User: The target is an HTH iclR-type domain-containing protein from Burkholderiales: MADEKAQSEPTGEIDPAIVDVLLVLGQAGIEAAGGPWSLARIAKRAQLPMSVLRRVLTQLESAGLAEVSIEENGRGHASLTPEGAALAAQWFSDPA

The starting design is a 93-residue minibinder: SEEELTPEERRLLRRMFRRALLAMFEQYVRLKKGPASLEDVDEAEAEFEEKLEEIYREYEGDKDISARAVRRAYRKLLRNSRRIFRRFREEAQ

Where do they meet?

Expert: Binder helices 1 and 3 cover a largely helical, hydrophobic patch that includes target Ile14, Val19, Leu65, Leu87 and Trp91, with salt bridges to target Asp20 and Glu83. All structures and outcomes here are computed, with each replacement judged from a predicted interface rather than measured.

User: Is predicted binding diminished in the binder's Y28R variant?

Expert: Yes, diminished. Tyr28, on helix 1, lies against target Leu65 and hydrogen-bonds to target Glu83. The arginine variant cannot be placed reliably, so its contacts are unknown. The starting design remains the running best.

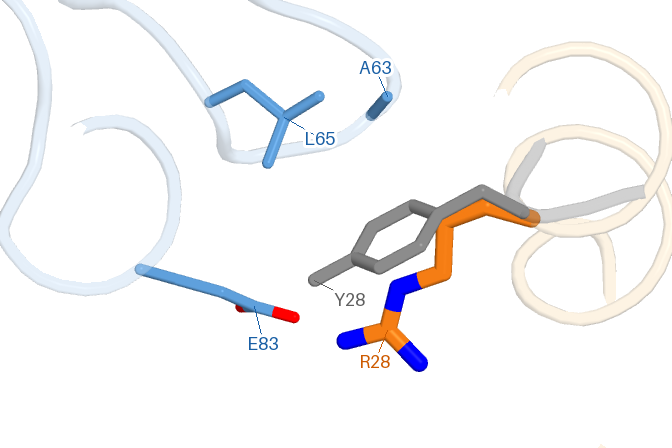
Y28R laid onto the starting pose, with the old side chain gray, the new one orange and target Ala63, Leu65 and Glu83 blue. These views use one predicted model apiece and draw its polar contacts as dashes; a bond that most other predictions lack is treated as absent in the text.

User: Is L13N better, worse or a tie?

Expert: Worse, in the prediction. Leu13, on helix 1, has no consistent target contact, and the variant has no dependable pose, so contacts don't explain the result. Asparagine may destabilise the helix.

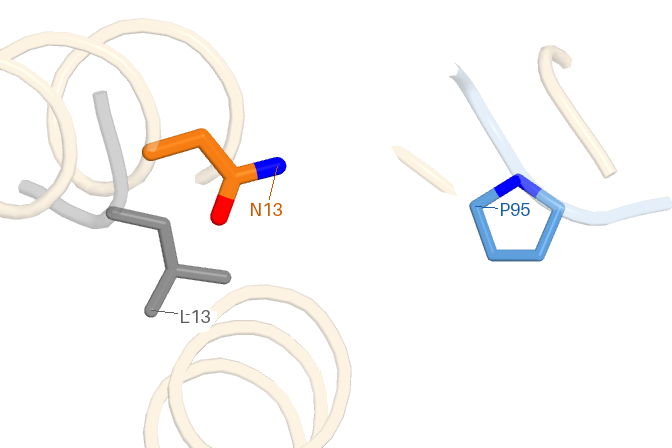
L13N beside target Pro95.

User: How do R72F, R83D and I84F together alter recognition of the target?

Expert: Predicted recognition worsens. On helix 3, Arg72 originally meets target Ala96, Arg83 grazes target Gln90, and Ile84 rests on target Leu87 and Trp91. The variant's placement is uncertain and no single replacement can be blamed. None is kept.

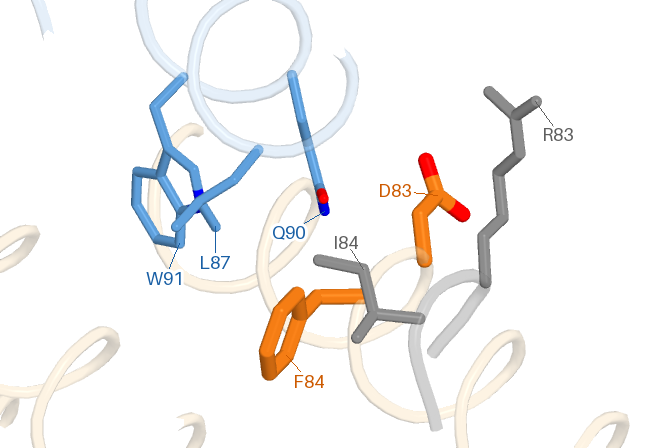
I84F and R83D with target Leu87, Gln90 and Trp91.

User: Does combining F17R, L21F and K32R sacrifice predicted binding strength?

Expert: No, predicted strength improves greatly, and this helix 1 variant becomes the running best. Where Phe17 touched target Pro95, Arg17 lies against target Trp91 and Phe92 and hydrogen-bonds to Trp91 and the Asp94 backbone. Phe21 keeps leucine's contacts with target Val19 and Trp91 and adds Leu22, Leu87 and Phe92, suggesting that the ring fills this hydrophobic hollow more completely.

Arg32 retains lysine's salt bridge to target Glu83 and also reaches Ala63. Elsewhere, binder Lys76 pairs with target Asp94. The credit belongs to the replacements jointly.

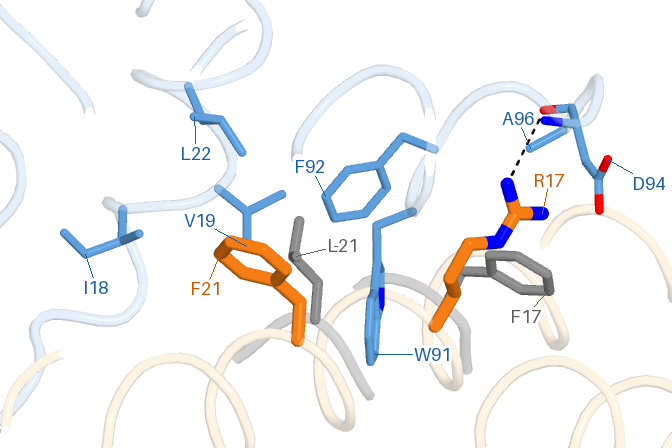
L21F and F17R with target Val19, Leu22, Trp91, Phe92 and Asp94.

User: Does R32T leave modelled binding unchanged?

Expert: Yes, about unchanged. The shorter threonine only brushes target Ser62 and Ala63. Target Glu83 loses both the salt bridge and binder Tyr28's hydrogen bond, so these links seem dispensable here. The running best keeps Arg32.

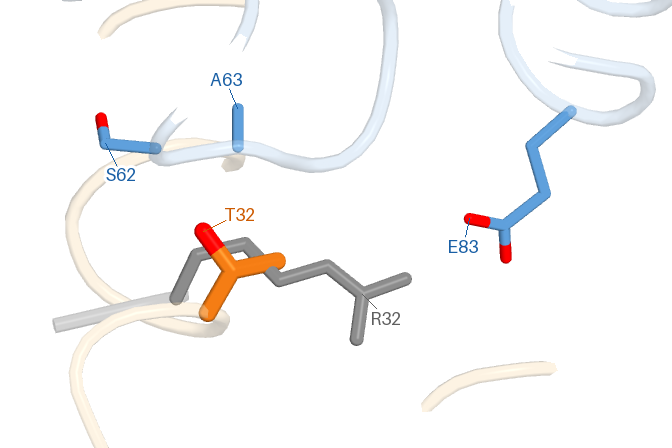
R32T with target Ser62, Ala63 and Glu83.

User: Is predicted binding diminished by A20R with R32K?

Expert: Yes, sharply, and both are dropped. Ala20, on helix 1, skims target Trp91, whereas Arg20 hydrogen-bonds to its backbone. Lys32 keeps the bridge to target Glu83 but loses Ala63, and binder Phe25 loses target Gln59 and Ala63. A bulky residue at position 20 may shift the helix, though that replacement is not isolated.

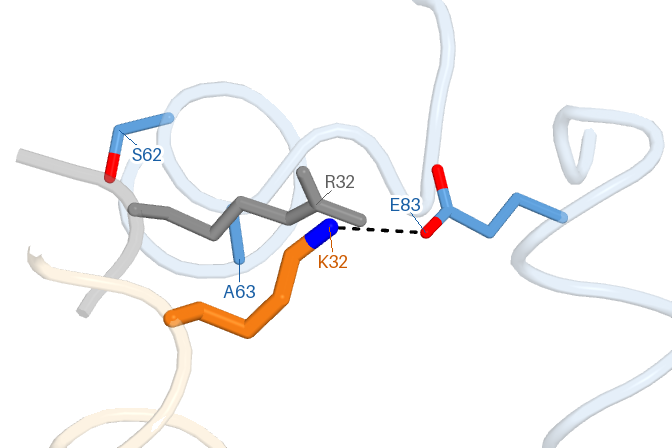
R32K with target Ser62, Ala63 and Glu83.

User: How would you tag R14E with Y28R: better, worse or tie?

Expert: Better, by prediction, and both join the running best. On helix 1, Glu14 gives up arginine's contact with target Ala96. Arg28 stays against target Ala63 and Leu65, loses Leu87, hydrogen-bonds to the Ala63 backbone and replaces tyrosine's hydrogen bond to Glu83 with a salt bridge. Binder Arg32 switches from target Glu83 to the backbone of Ser62 and Ala63, while binder Lys76 loses its bridge.

Y28R alone was worse in the starting design, so its effect may depend on the surrounding sequence, or Glu14 may supply the gain.

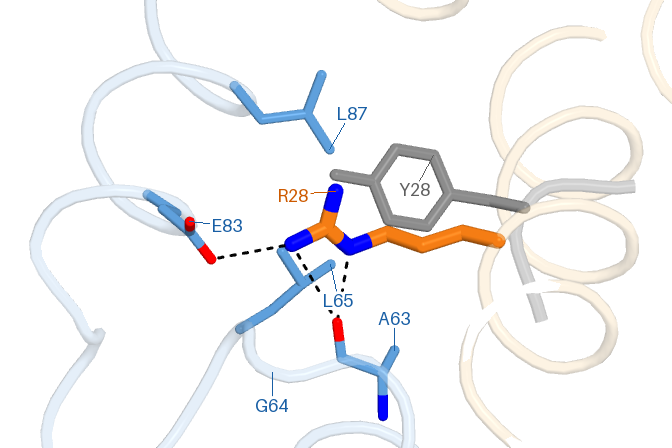
Y28R with target Ala63, Gly64, Leu65, Glu83 and Leu87.

User: How does V29M alter recognition?

Expert: Predicted recognition is essentially unchanged. Val29, on helix 1, touches target Ala63, and the longer methionine also reaches Gln59 and Ser62. The wider contact brings no evident benefit, so valine stays.

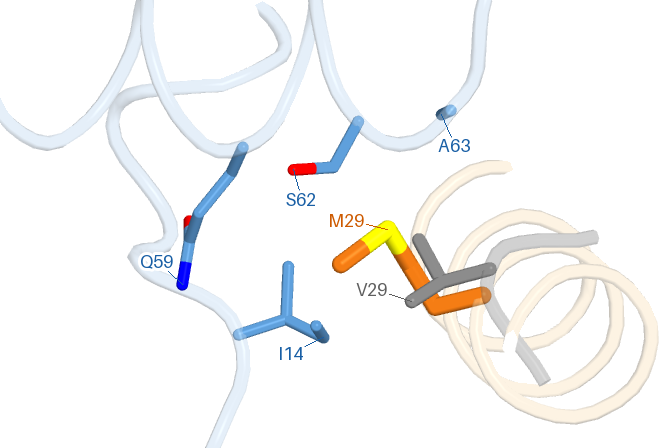
V29M with target Ile14, Gln59, Ser62 and Ala63.

User: Is I84D expected to sacrifice binding strength?

Expert: No, predicted strength improves, making this the running best. On helix 3, isoleucine's hydrophobic contacts with target Leu87 and Trp91 give way to aspartate's hydrogen bonds with Gln90 and Trp91. Glutamine and tryptophan both carry NH donors, which plausibly suit a carboxylate. Binder Arg17 also gains hydrogen bonding to the target backbone at Trp91 and Asp94, although binder Phe48 and Asn80 lose contacts.

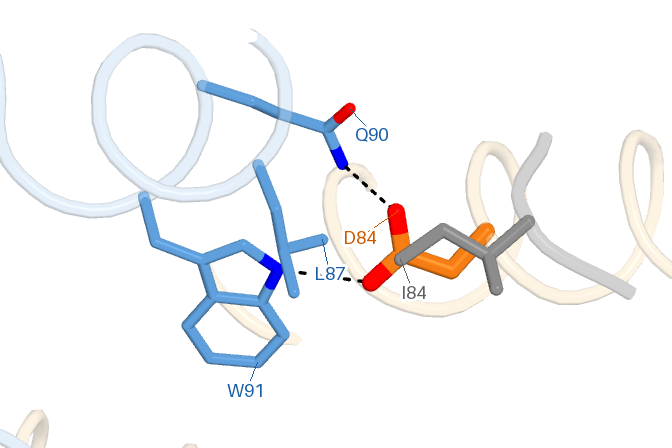
I84D with target Leu87, Gln90 and Trp91.

User: Does K33A leave predicted binding unchanged?

Expert: Yes, effectively. Neither lysine nor alanine at this helix 1 position engages the target consistently, which fits the tie. Lys33 stays.

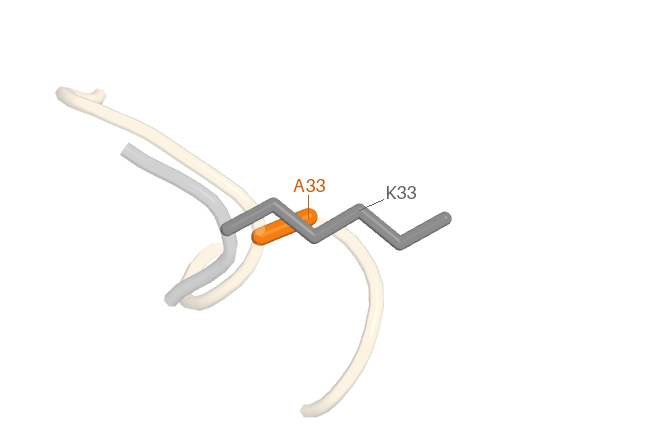
K33A, with no target residue near enough to draw.

User: Is predicted binding diminished by V29M now that Asp84 is present?

Expert: No, it is about the same. Val29 now only grazes target Gln59, Ser62 and Ala63. Methionine sits more fully against them, but again is not carried forward.

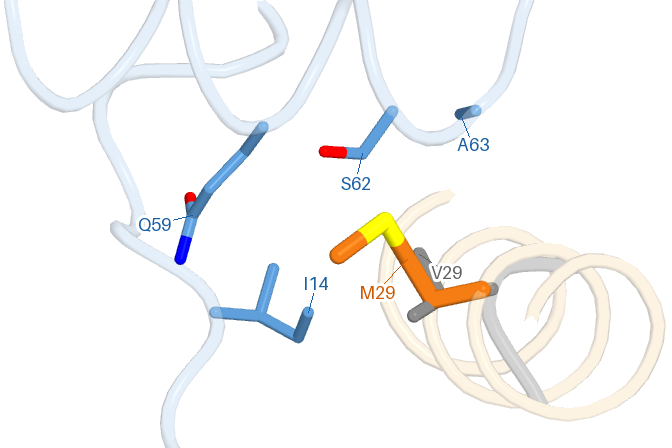
V29M near target Ile14, Gln59, Ser62 and Ala63.

User: Better, worse or tie for F25V, I65V and R83E together?

Expert: A predicted tie. Phe25, on helix 1, spans target Ile14, Ile18, Gln59, Leu60, Ala63 and Leu65, while the smaller valine retains only Ile14 and Ile18. Binder loop position 65 has no lasting target contact either way, and binder Glu83 meets target Gln90 as arginine did.

Binder Arg28 also loses its salt bridge. New contacts from binder Val29, Asn80 and Asp84 might compensate, but the contacts don't clearly explain the tie. The running best stands.

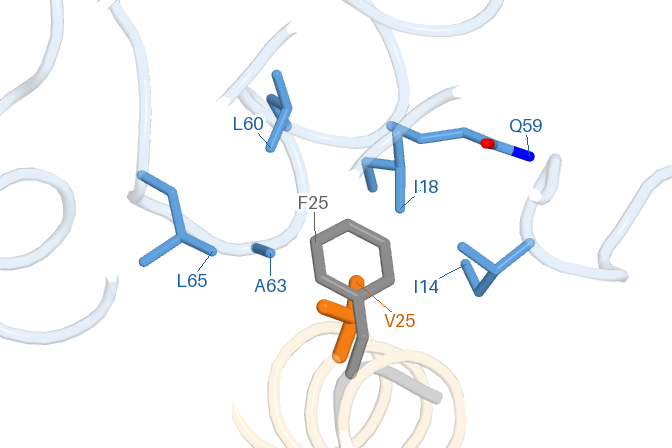
F25V with target Ile14, Ile18, Gln59, Leu60, Ala63 and Leu65.

User: What does S81G do to recognition?

Expert: Modelled recognition stays about level. Serine and glycine at this helix 3 position both just skim target Trp91. Binder Phe48 regains contact with that tryptophan, to no clear advantage, and Ser81 stays.

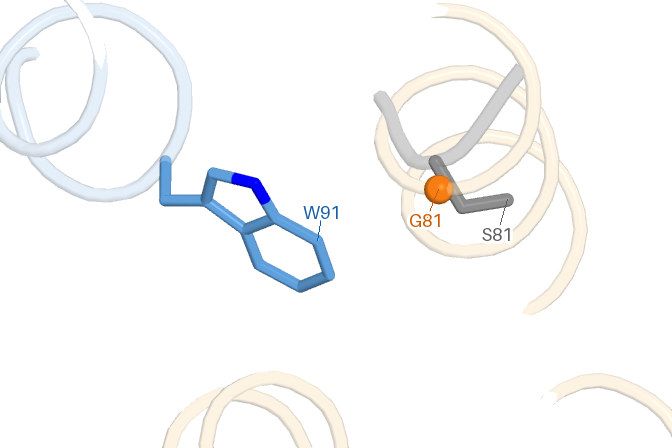
S81G beside target Trp91.

User: Does V29F cost any predicted binding strength?

Expert: No, predicted strength is preserved at much the same level. The ring rests on target Ile14, Gln59 and Ser62, where valine made only glancing contacts. As with methionine, extra bulk seems to add little, and it is not kept.

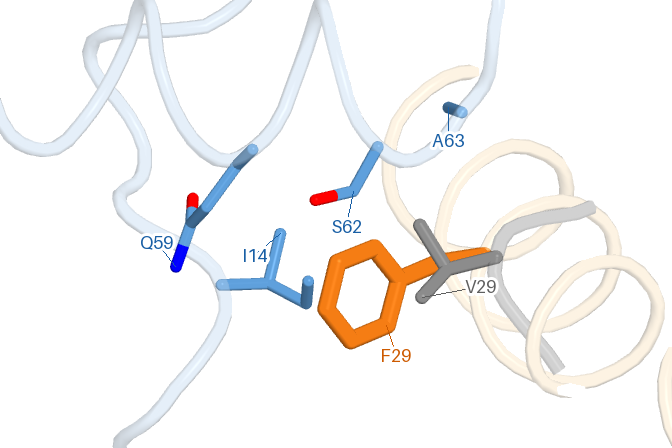
V29F with target Ile14, Gln59, Ser62 and Ala63.

User: Does S81M leave computed binding unchanged?

Expert: Yes, roughly. Methionine loses serine's faint contact with target Trp91, suggesting that this contact matters little. The running best keeps serine.

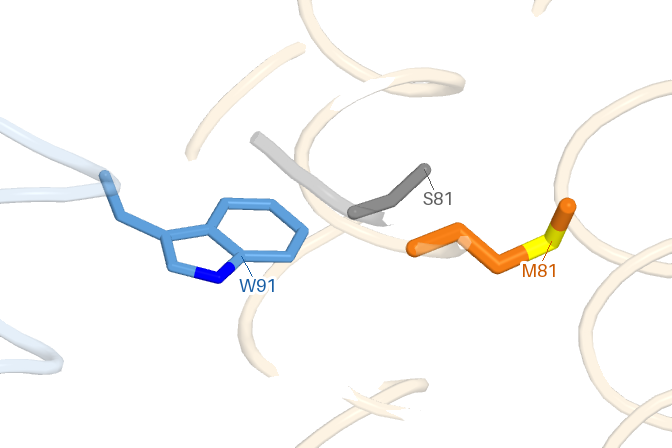
S81M beside target Trp91.

User: Is predicted binding diminished with V29M, R30K and R83E?

Expert: No, it is about level, and none is kept. Met29 again extends onto target Gln59, Ser62 and Ala63. Neither arginine nor lysine at position 30 of helix 1 holds a target contact, and binder Glu83 touches target Gln90 more lightly than arginine does.

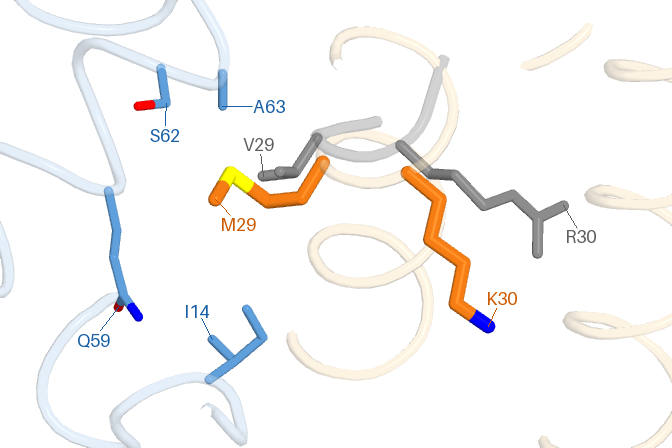
V29M and R30K with target Ile14, Gln59, Ser62 and Ala63.

User: Which design is best overall?

Expert: It carries R14E, F17R, L21F, Y28R, K32R and I84D. Its interface is confidently modelled, and it is predicted to be far better than the start.

Its sequence is: SEEELTPEERRLLERMRRRAFLAMFEQRVRLRKGPASLEDVDEAEAEFEEKLEEIYREYEGDKDISARAVRRAYRKLLRNSRRDFRRFREEAQ

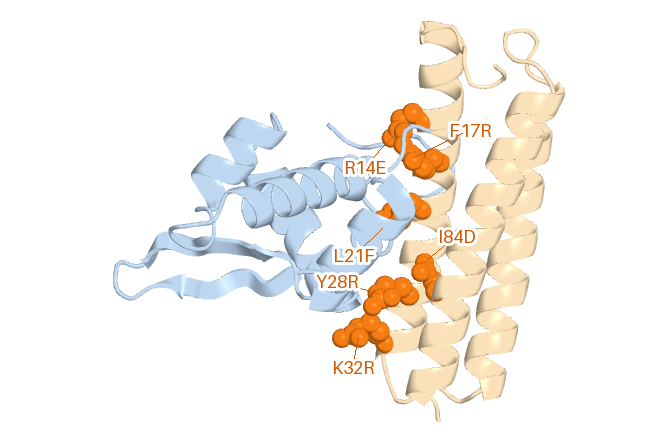
The whole final complex, with the target pale blue, the binder pale orange and side chains that differ from the start as orange spheres.

User: What does this target want from a binder?

Expert: The predictions favor a hydrophobic face on helix 1 with polar contacts around it. Binder Phe21 places an aromatic ring among target Val19, Leu22, Leu87, Trp91 and Phe92. Binder Ala20, Met24 and Leu77 also cover target Trp91, while binder Leu22 and Phe25 cover the area around target Ile18, although valine at position 25 is tolerated in one combination.

Around that face, they favor Arg17 and Arg32 hydrogen-bonding to the target backbone, and Arg18 and Arg28 pairing with target Asp20 and Glu83. On helix 3, they prefer aspartate to isoleucine at position 84, as a hydrogen-bond partner for target Gln90 and Trp91. That is the only gain traced to a single replacement. The others come in groups, and threonine at position 32 ties with arginine in an earlier design.

Extra bulk at binder positions 29 and 81 brings no predicted gain. The predictions argue against asparagine at position 13, Y28R alone in the starting design, the combination of R72F, R83D and I84F, and especially A20R with R32K.